# Reading nanobody edits against bacterial glycine cleavage system H protein

The target is a bacterial glycine cleavage system H protein, a small lipoyl carrier. The site is an acidic surface of strands and loops, bordered by a helix and dotted with hydrophobic side chains.

Target sequence: MSVPTDLLYSKDHEWVKKEADGKVRIGITEFAQKELGDIVFVELPEVGAELSAGDSFGSVESVKTVSELYAPVNGVVSEINDELEDSPEFVNESPYEKAWMIELESVDESAFEQLLDAAAYEKLIG

Starting nanobody (VHH): DVQLVESGGGLVQPGGSLRLSCAASESISGISGLAWYRQGPGEQRELVAVIHSSGRTVYADSVKGRFTISRDNAKNMVYLLMSNLRPEDTAVYYCNRGFFAPWGQGTQVTVSS

This is the structural model for those sequences.
């Protein structure tokens, strides 16, 4: 399975995309959605929530499990993907495109140093 | 890393009750979803009950109406109250916060006459 080379990753299987204007978008990887199975519910935080790296920001539920979602970097939630309430299957179908989950602002740039590039993430998932 | 430790299992007769406890090493107030799973002899681990921070609960059909999941954020505890127990509820029960998180030792529940 393909790991996008233009993203950063956490050991908890979240991806981070740097946006213009200093914001980031966050979701879960192709590997994670495949391991979890068919997603039936996504719980996301409220806009305005303040997160530190490692904080839970929500959860995903499949027919066989529930998994916590962890903030890979600090920030303040500036937007959430409302489409995932009605269409949680986007997490399976389009994890890197349609199924972005939260957008963070006020991100400390030094936080990116703790993240994995695509090659390192490929080694993690093996 | 939050450690979750299961306890409260034991031997019980059919129709009996047990309350399982899941003690967290750190605060659970920031944890969105917590769940109980079980694994019977020779079976795959299966989801039993979920409790979200929003208050949403979900139960497997096989335990619906008999089991109640709850959480006490002040005590850093998650509970599974099991009523009207049946022999098929015999399993090791696990508490976990996610598919990718490490699994604990679990707590054995045996329902036998």
């Amino acid at each position: 399975m393909s790991v996008p080379t233009d993203l950063l990753y956490s050991k908890d299987h979240e991806w981070v995309k740097k946006e213009a204007d200093g914001k980031v978008r966050i979701g879960i990887t192709e590997f994670a959605q495949k391991e979890l199975g068919d997603i039936v519910f996504v719980e996301l935080p409220e806009v305005g929530a303040e997160l530190s790296a490692g904080d839970s920001f929500g959860s995903v539920e499949s027919v066989k499990t529930v998994s916590e979602l962890y903030a890979p970097v600090n920030g303040v939630v500036s937007e959430i993907n409302d489409e995932l309430e009605d269409s949680p299957e986007f997490v399976n179908e389009s994890p890197y495109e349609k199924a972005w989950m939260i957008e963070l602002e006020s991100v400390d740039e030094s936080a990116f140093e703790q993240l994995l590039d695509a090659a390192a993430y490929e080694k993690l998932i093996g | 890393d939050v450690q979750l430790v299961e306890s409260g299992g034991g031997l019980v007769q059919p129709g009996g009750s047990l309350r399982l406890s899941c003690a967290a090493s750190e605060s659970i107030s920031g944890i969105s979803g917590l769940a109980w799973y079980r694994q019977g002899p020779g079976e795959q681990r299966e989801l039993v009950a979920v409790i979200h921070s929003s208050g949403r609960t979900v139960y497997a059909d096989s335990v619906k109406g008999r089991f109640t999941i709850s959480r006490d954020n002040a005590k850093n505890m998650v509970y599974l109250l099991m009523s009207n127990l049946r022999p098929e509820d015999t399993a090791v029960y696990y508490c976990n916060r996610g598919f990718f998180a490490p699994w604990g030792q679990g707590t054995q529940v045996t329902v036998s006459s």

Every structure here, and every gain, loss or tie, is a computational estimate rather than a measurement. Numbering runs sequentially along each chain, with no antibody scheme.

At the start, the nanobody's CDR1 meets target Ser59 and Glu68, while CDR2 covers target Phe41, Glu43 and Glu61. CDR3 bonds to the backbone of target Val66 and Glu68 and reaches the helix. All edits are to the binder, and each trial builds on the current lead, initially this sequence.

## Trial 1: Ser54Asp/Gly98Arg

Ser54Asp/Gly98Arg makes predicted binding weaker. CDR2's Ser54 originally hydrogen-bonds to target Glu43, and CDR3's Gly98 grazes target Val66, Ser67 and Glu68. The variant has no reliable pose. Aspartate may repel the glutamate and arginine may be too bulky, but this pair cannot separate the two effects.

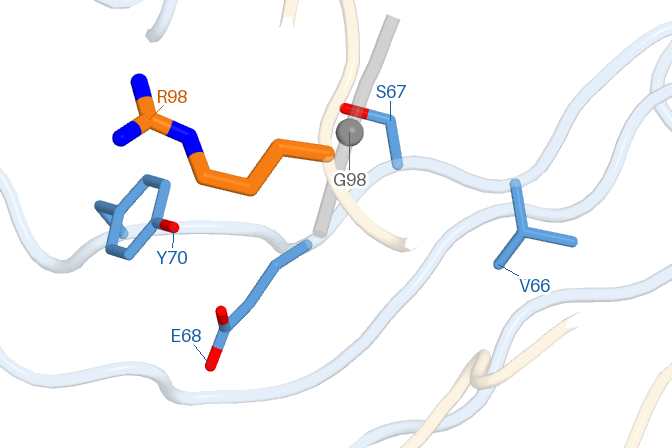
Gly98Arg beside target Val66, Ser67, Glu68 and Tyr70, with the old side chain gray, the new one orange and target residues blue. Here and below, any dashes link polar atoms that lie close in one sampled model; the description keeps to bonds found in a majority of the models.

## Trial 2: Ile31Arg

For Ile31Arg, the computed binding call is roughly unchanged. In CDR1, isoleucine rests against target Glu68, whereas arginine lies against target Phe57 and forms no salt bridge. Binder Ser32 trades a hydrogen bond to target Glu43 for one to Glu68. The changes seem to cancel, and the current lead stays.

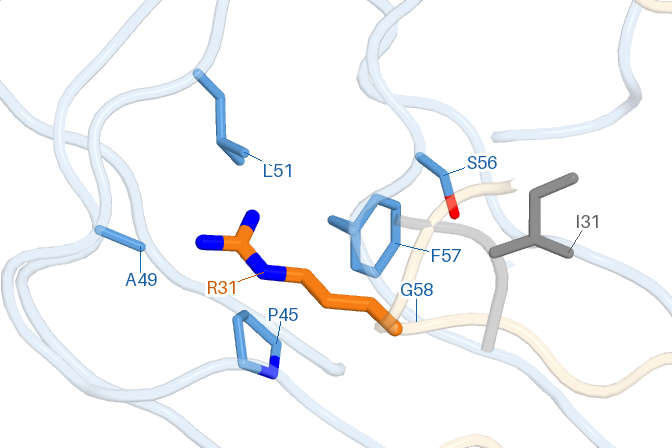
Ile31Arg near target Ser56, Phe57 and Gly58, with the old binder laid onto the new pose.

## Trial 3: Val58Ser

The model estimates that Val58Ser boosts binding. This CDR2 valine only brushes target Glu61, but serine hydrogen-bonds to it, and binder Ser53 gains a bond to target Glu43. A small hydroxyl donor probably suits the carboxylate better than a hydrocarbon does. This variant becomes the current lead.

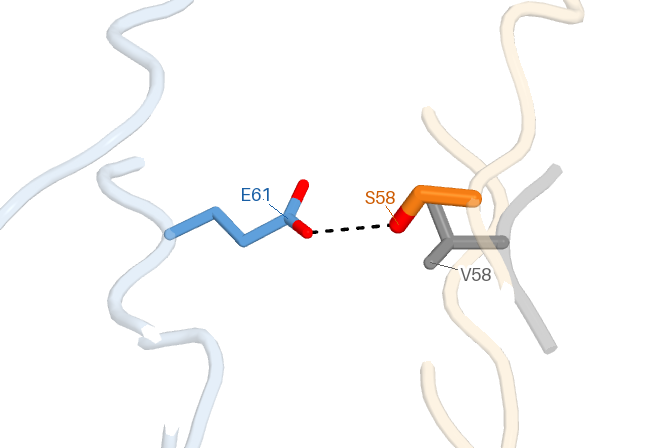
Val58Ser next to target Glu61.

## Trial 4: Ile31Leu/Ser54Lys

With Ile31Leu/Ser54Lys, the binder is expected to bind more tightly. Leu31 leans on target Glu68 just as isoleucine does. Where Ser54 offers a hydrogen bond to target Glu43, Lys54 lies along that residue, bonds to it through its own backbone, and also bonds to the backbone of target Leu44.

A long, positive side chain is a plausible fit for this acidic stretch, though neither edit is tested alone. Both carry forward.

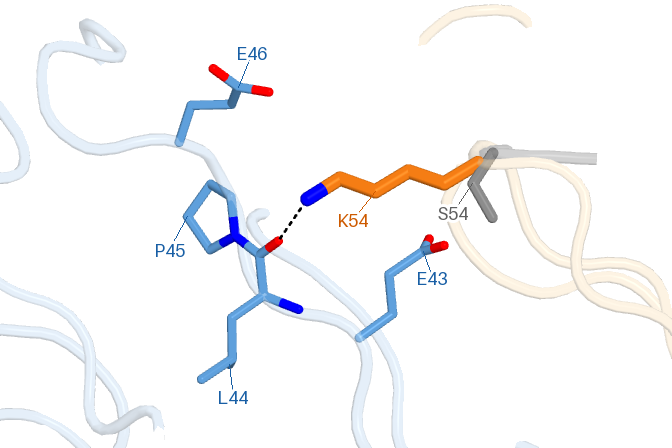
Ser54Lys alongside target Glu43, Leu44, Pro45 and Glu46.

## Trial 5: Gly33Arg/Phe100Tyr

For the Gly33Arg/Phe100Tyr variant, predicted affinity declines sharply. In the current lead, CDR1's Gly33 makes a backbone hydrogen bond to target Glu68, and CDR3's Phe100 nestles against target His13, Ala32, Glu35 and Leu36. The model cannot place the variant with confidence, so either the arginine's bulk or the tyrosine's hydroxyl could be responsible.

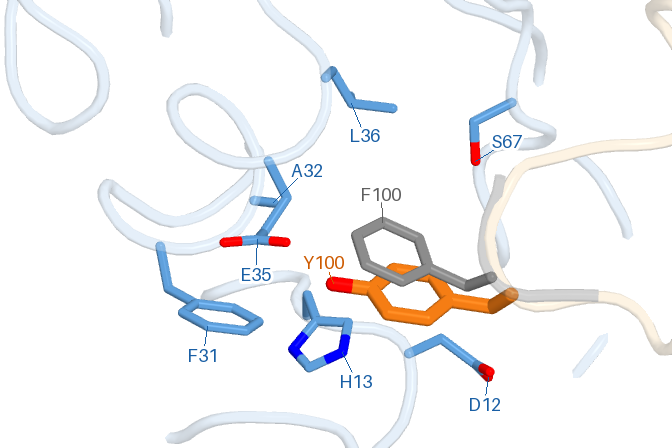
Phe100Tyr near target His13, Ala32, Glu35 and Leu36, with the variant laid onto the earlier design's pose.

## Trial 6: His52Phe/Phe100Trp

Against the target, His52Phe/Phe100Trp makes for a better predicted binder. In CDR2, Phe52 gives up histidine's hydrogen bonds to target Ser59 and Glu61, keeps the packing on Phe41 and Glu43, and extends it to Glu61 and Val66. Trp100 retains target His13 and Glu35 while exchanging Ala32 and Leu36 for Phe31. Binder Gly33 and Phe99 gain backbone bonds to target Ser59 and Ser67, respectively.

Broader aromatic packing may outweigh the lost polar contacts. The pair shares the credit and joins the current lead.

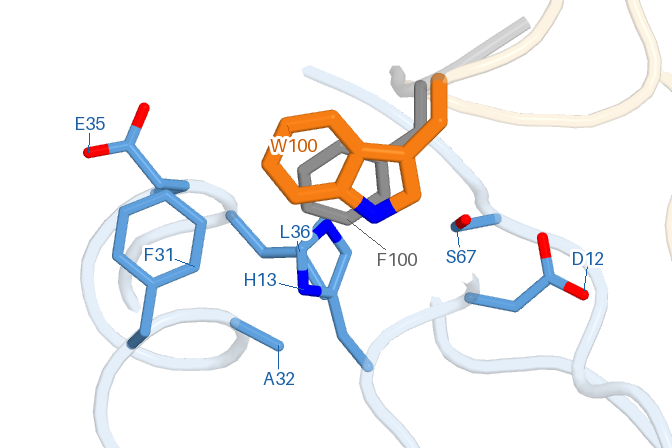
Phe100Trp among target His13, Phe31, Ala32, Glu35 and Leu36.

## Trial 7: Gly30Asn/Gly98Val

Gly30Asn/Gly98Val makes modelled binding much weaker. CDR1's position 30 skims target Ser56 and Glu68 with either residue. Val98 reaches target Tyr70, which glycine does not, but binder Phe99 loses its backbone bond to target Val66. A branched side chain may distort CDR3 here, although the asparagine could contribute too.

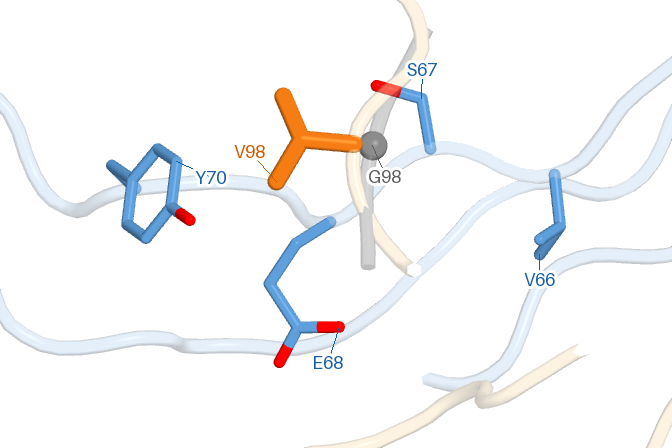
Gly98Val beside target Val66, Ser67, Glu68 and Tyr70.

## Trial 8: Leu31Asn/Arg97Met

The computed call on Leu31Asn/Arg97Met is a large drop in binding. Asn31 leaves target Glu68 to touch Phe57 and bond to the Ser56 backbone. In CDR3, Met97 keeps arginine's backbone bond to target Glu68 and packs against it, but cannot replace the hydrogen bond to Tyr70. Binder Ser32 also loses bonds to target Glu43 and the Ser59 backbone. Both the disturbed CDR1 and the missing positive charge are plausible causes.

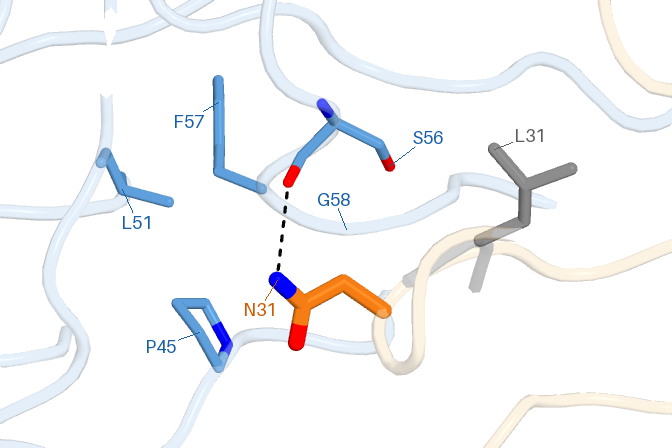
Leu31Asn near target Ser56, Phe57 and Gly58, with the old binder laid onto the new pose.

## Trial 9: Phe52Lys/Trp100Lys

The model estimates that Phe52Lys/Trp100Lys greatly diminishes binding. Lys52 gains a salt bridge to target Glu61 and a hydrogen bond to Ser59, but loses the ring's contact with Val66. Lys100 keeps only target His13, letting go of Phe31 and Glu35. Even on an acidic surface, added charge apparently cannot replace these two rings.

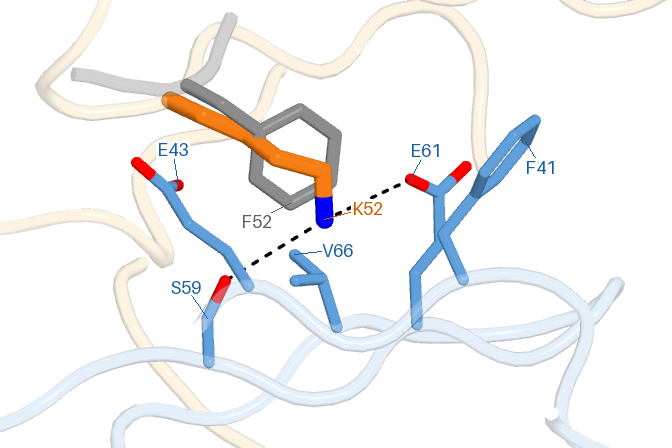
Phe52Lys among target Phe41, Glu43, Ser59, Glu61 and Val66.

## Trial 10: Ser32Gln/Arg56Val

With Ser32Gln/Arg56Val, the binder is expected to bind far less tightly. In CDR1, Gln32 still packs against the target but lacks serine's hydrogen bonds to Glu43 and Ser59. In CDR2, Val56 still touches target Phe41 but forfeits arginine's salt bridge to Glu61. Backbone bonds from binder Gly33, Arg97 and Phe99 disappear too, suggesting a wider loosening that cannot be pinned on either edit.

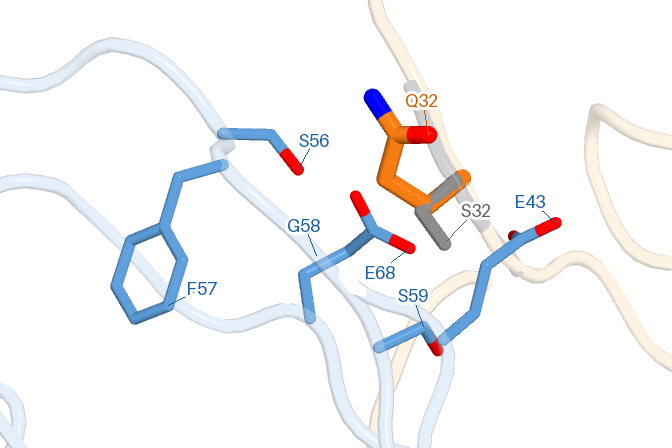
Ser32Gln near target Glu43, Gly58, Ser59 and Glu68.

## Trial 11: Gly33Arg

For the Gly33Arg variant, predicted affinity falls steeply. Glycine's backbone bonds to target Ser59 and Glu68, whereas the arginine variant has no dependable pose. So close an approach probably leaves no room for a long side chain. This edit could account for trial 5 by itself, leaving Phe100Tyr unresolved.

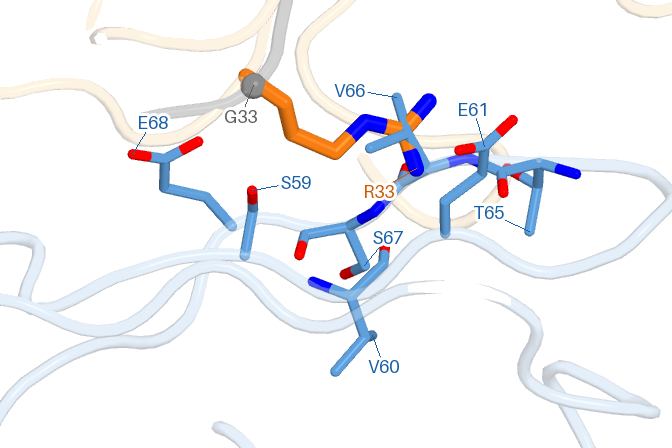
Gly33Arg near target Ser59, Glu61, Val66 and Glu68, with the variant laid onto the earlier design's pose.

## Trial 12: Val50Lys/Phe99Tyr

Val50Lys/Phe99Tyr makes for a much worse predicted binder. In CDR2, Lys50 keeps valine's contact with target Val66 and adds a salt bridge to Glu61. Tyr99 keeps phenylalanine's packing on target Glu35, Leu36 and Thr65 and adds a hydrogen bond to Glu35, but loses the backbone bond to Val66. That loss, or the cost of burying polar groups, may outweigh the new contacts.

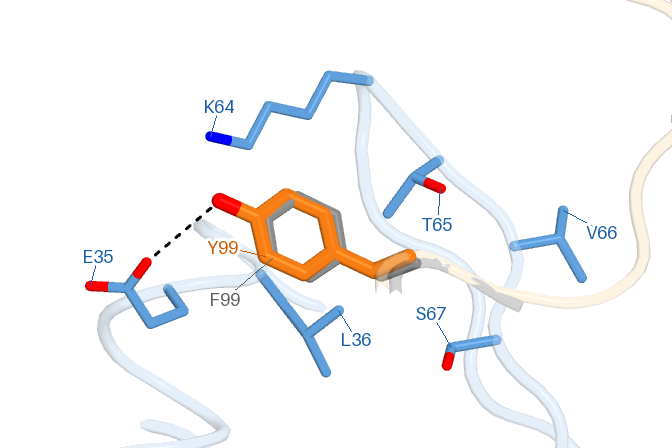
Phe99Tyr beside target Glu35, Leu36, Thr65 and Val66.

## Trial 13: Gly98Leu

Gly98Leu makes computed binding far weaker. Like glycine, leucine has only glancing contact with the target, yet backbone bonds vanish between binder Gly33 and target Glu68, and between binder Phe99 and target Val66. This single edit fits the arginine and valine results: glycine probably lets the neighboring backbone settle against the target strand.

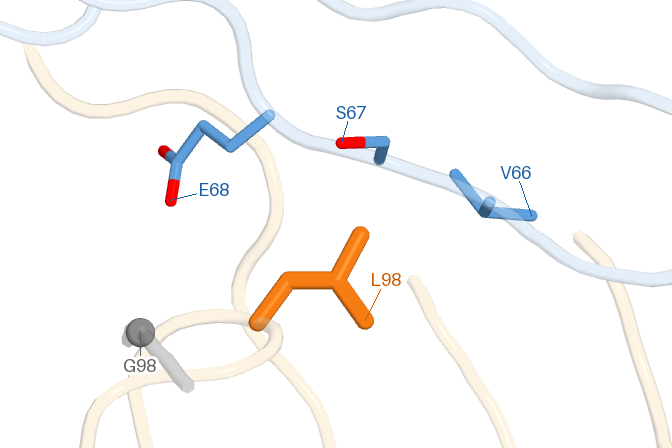
Gly98Leu beside target Val66, Ser67 and Glu68, with the old binder laid onto the new pose.

## Trial 14: Phe52His/Trp100Arg

The predicted call on Phe52His/Trp100Arg is greatly weakened binding. His52 recovers hydrogen bonds to target Ser59 and Glu61 but drops Val66. Arg100 hardly reaches target His13, Phe31 and Glu35, all of which tryptophan packs against. As in trial 9, both positions change together, so the apparent preference for hydrophobic rings applies to the pair.

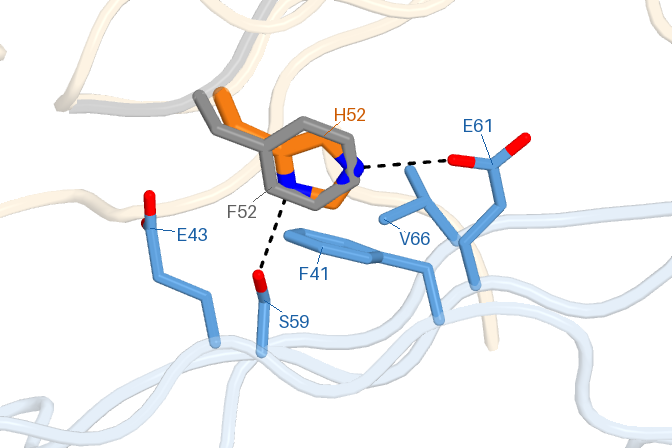
Phe52His among target Phe41, Glu43, Ser59, Glu61 and Val66.

## Trial 15: Ser32Lys

The model estimates that Ser32Lys leaves binding about the same. Lysine gives up serine's hydrogen bonds to target Glu43 and Ser59, but bonds to the Ser56 backbone, packs on Glu68 and keeps its backbone bond there. Serine's bonds therefore look replaceable, which makes Arg56Val the likelier suspect in trial 10 without clearing glutamine. The current lead keeps serine.

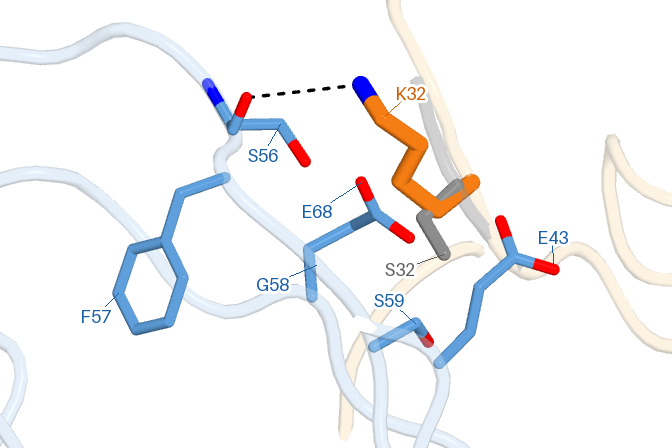
Ser32Lys near target Glu43, Ser56, Gly58, Ser59 and Glu68.

## Trial 16: Gly30Gln

With Gly30Gln, the binder is expected to bind about as tightly. Both residues sit at the fringe of target Ser56 and Glu68, and no other contacts change. This tolerance points toward Gly98Val as the problem in trial 7, though asparagine is never tested alone. The edit is not kept.

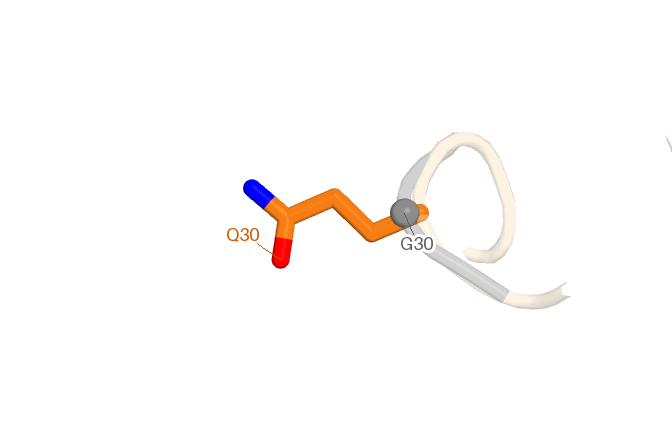
Gly30Gln, with no target residue close enough to be drawn.

## What this target wants from a binder

The best design comes from trial 6 and carries Ile31Leu/His52Phe/Ser54Lys/Val58Ser/Phe100Trp. It is predicted to bind far better than the start, with a confidently modelled interface.

Final sequence: DVQLVESGGGLVQPGGSLRLSCAASESISGLSGLAWYRQGPGEQRELVAVIFSKGRTSYADSVKGRFTISRDNAKNMVYLLMSNLRPEDTAVYYCNRGFWAPWGQGTQVTVSS

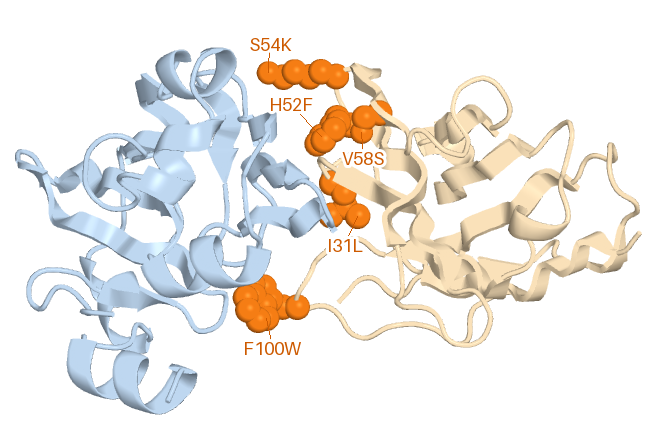
The whole final complex, with the target pale blue, the binder pale orange and side chains that differ from the start as orange spheres.

The predictions favor close backbone contact with the target's Val66 to Glu68 strand, made by binder Gly33, Arg97 and Phe99, with glycine at 98. They also favor hydrophobic rings: binder Phe52 over target Phe41 and Val66, and binder Phe99 and Trp100 against the helix. The unedited framework residues Tyr37 and Leu47 support these from around target Thr65.

Around that core, the favored design offers donors and positive charges. Binder Lys54 forms a salt bridge with target Glu46 in the final model, binder Arg56 and Ser58 engage target Glu61, and binder Arg97 bonds to target Tyr70. Several of these preferences rest on paired edits. Binder positions 30 to 32 tolerate some substitution.

The predictions argue most directly against bulk at binder positions 33 and 98. They also discourage trading the rings at 52 and 100 for charges, or gaining a salt bridge at the expense of packing and backbone bonds.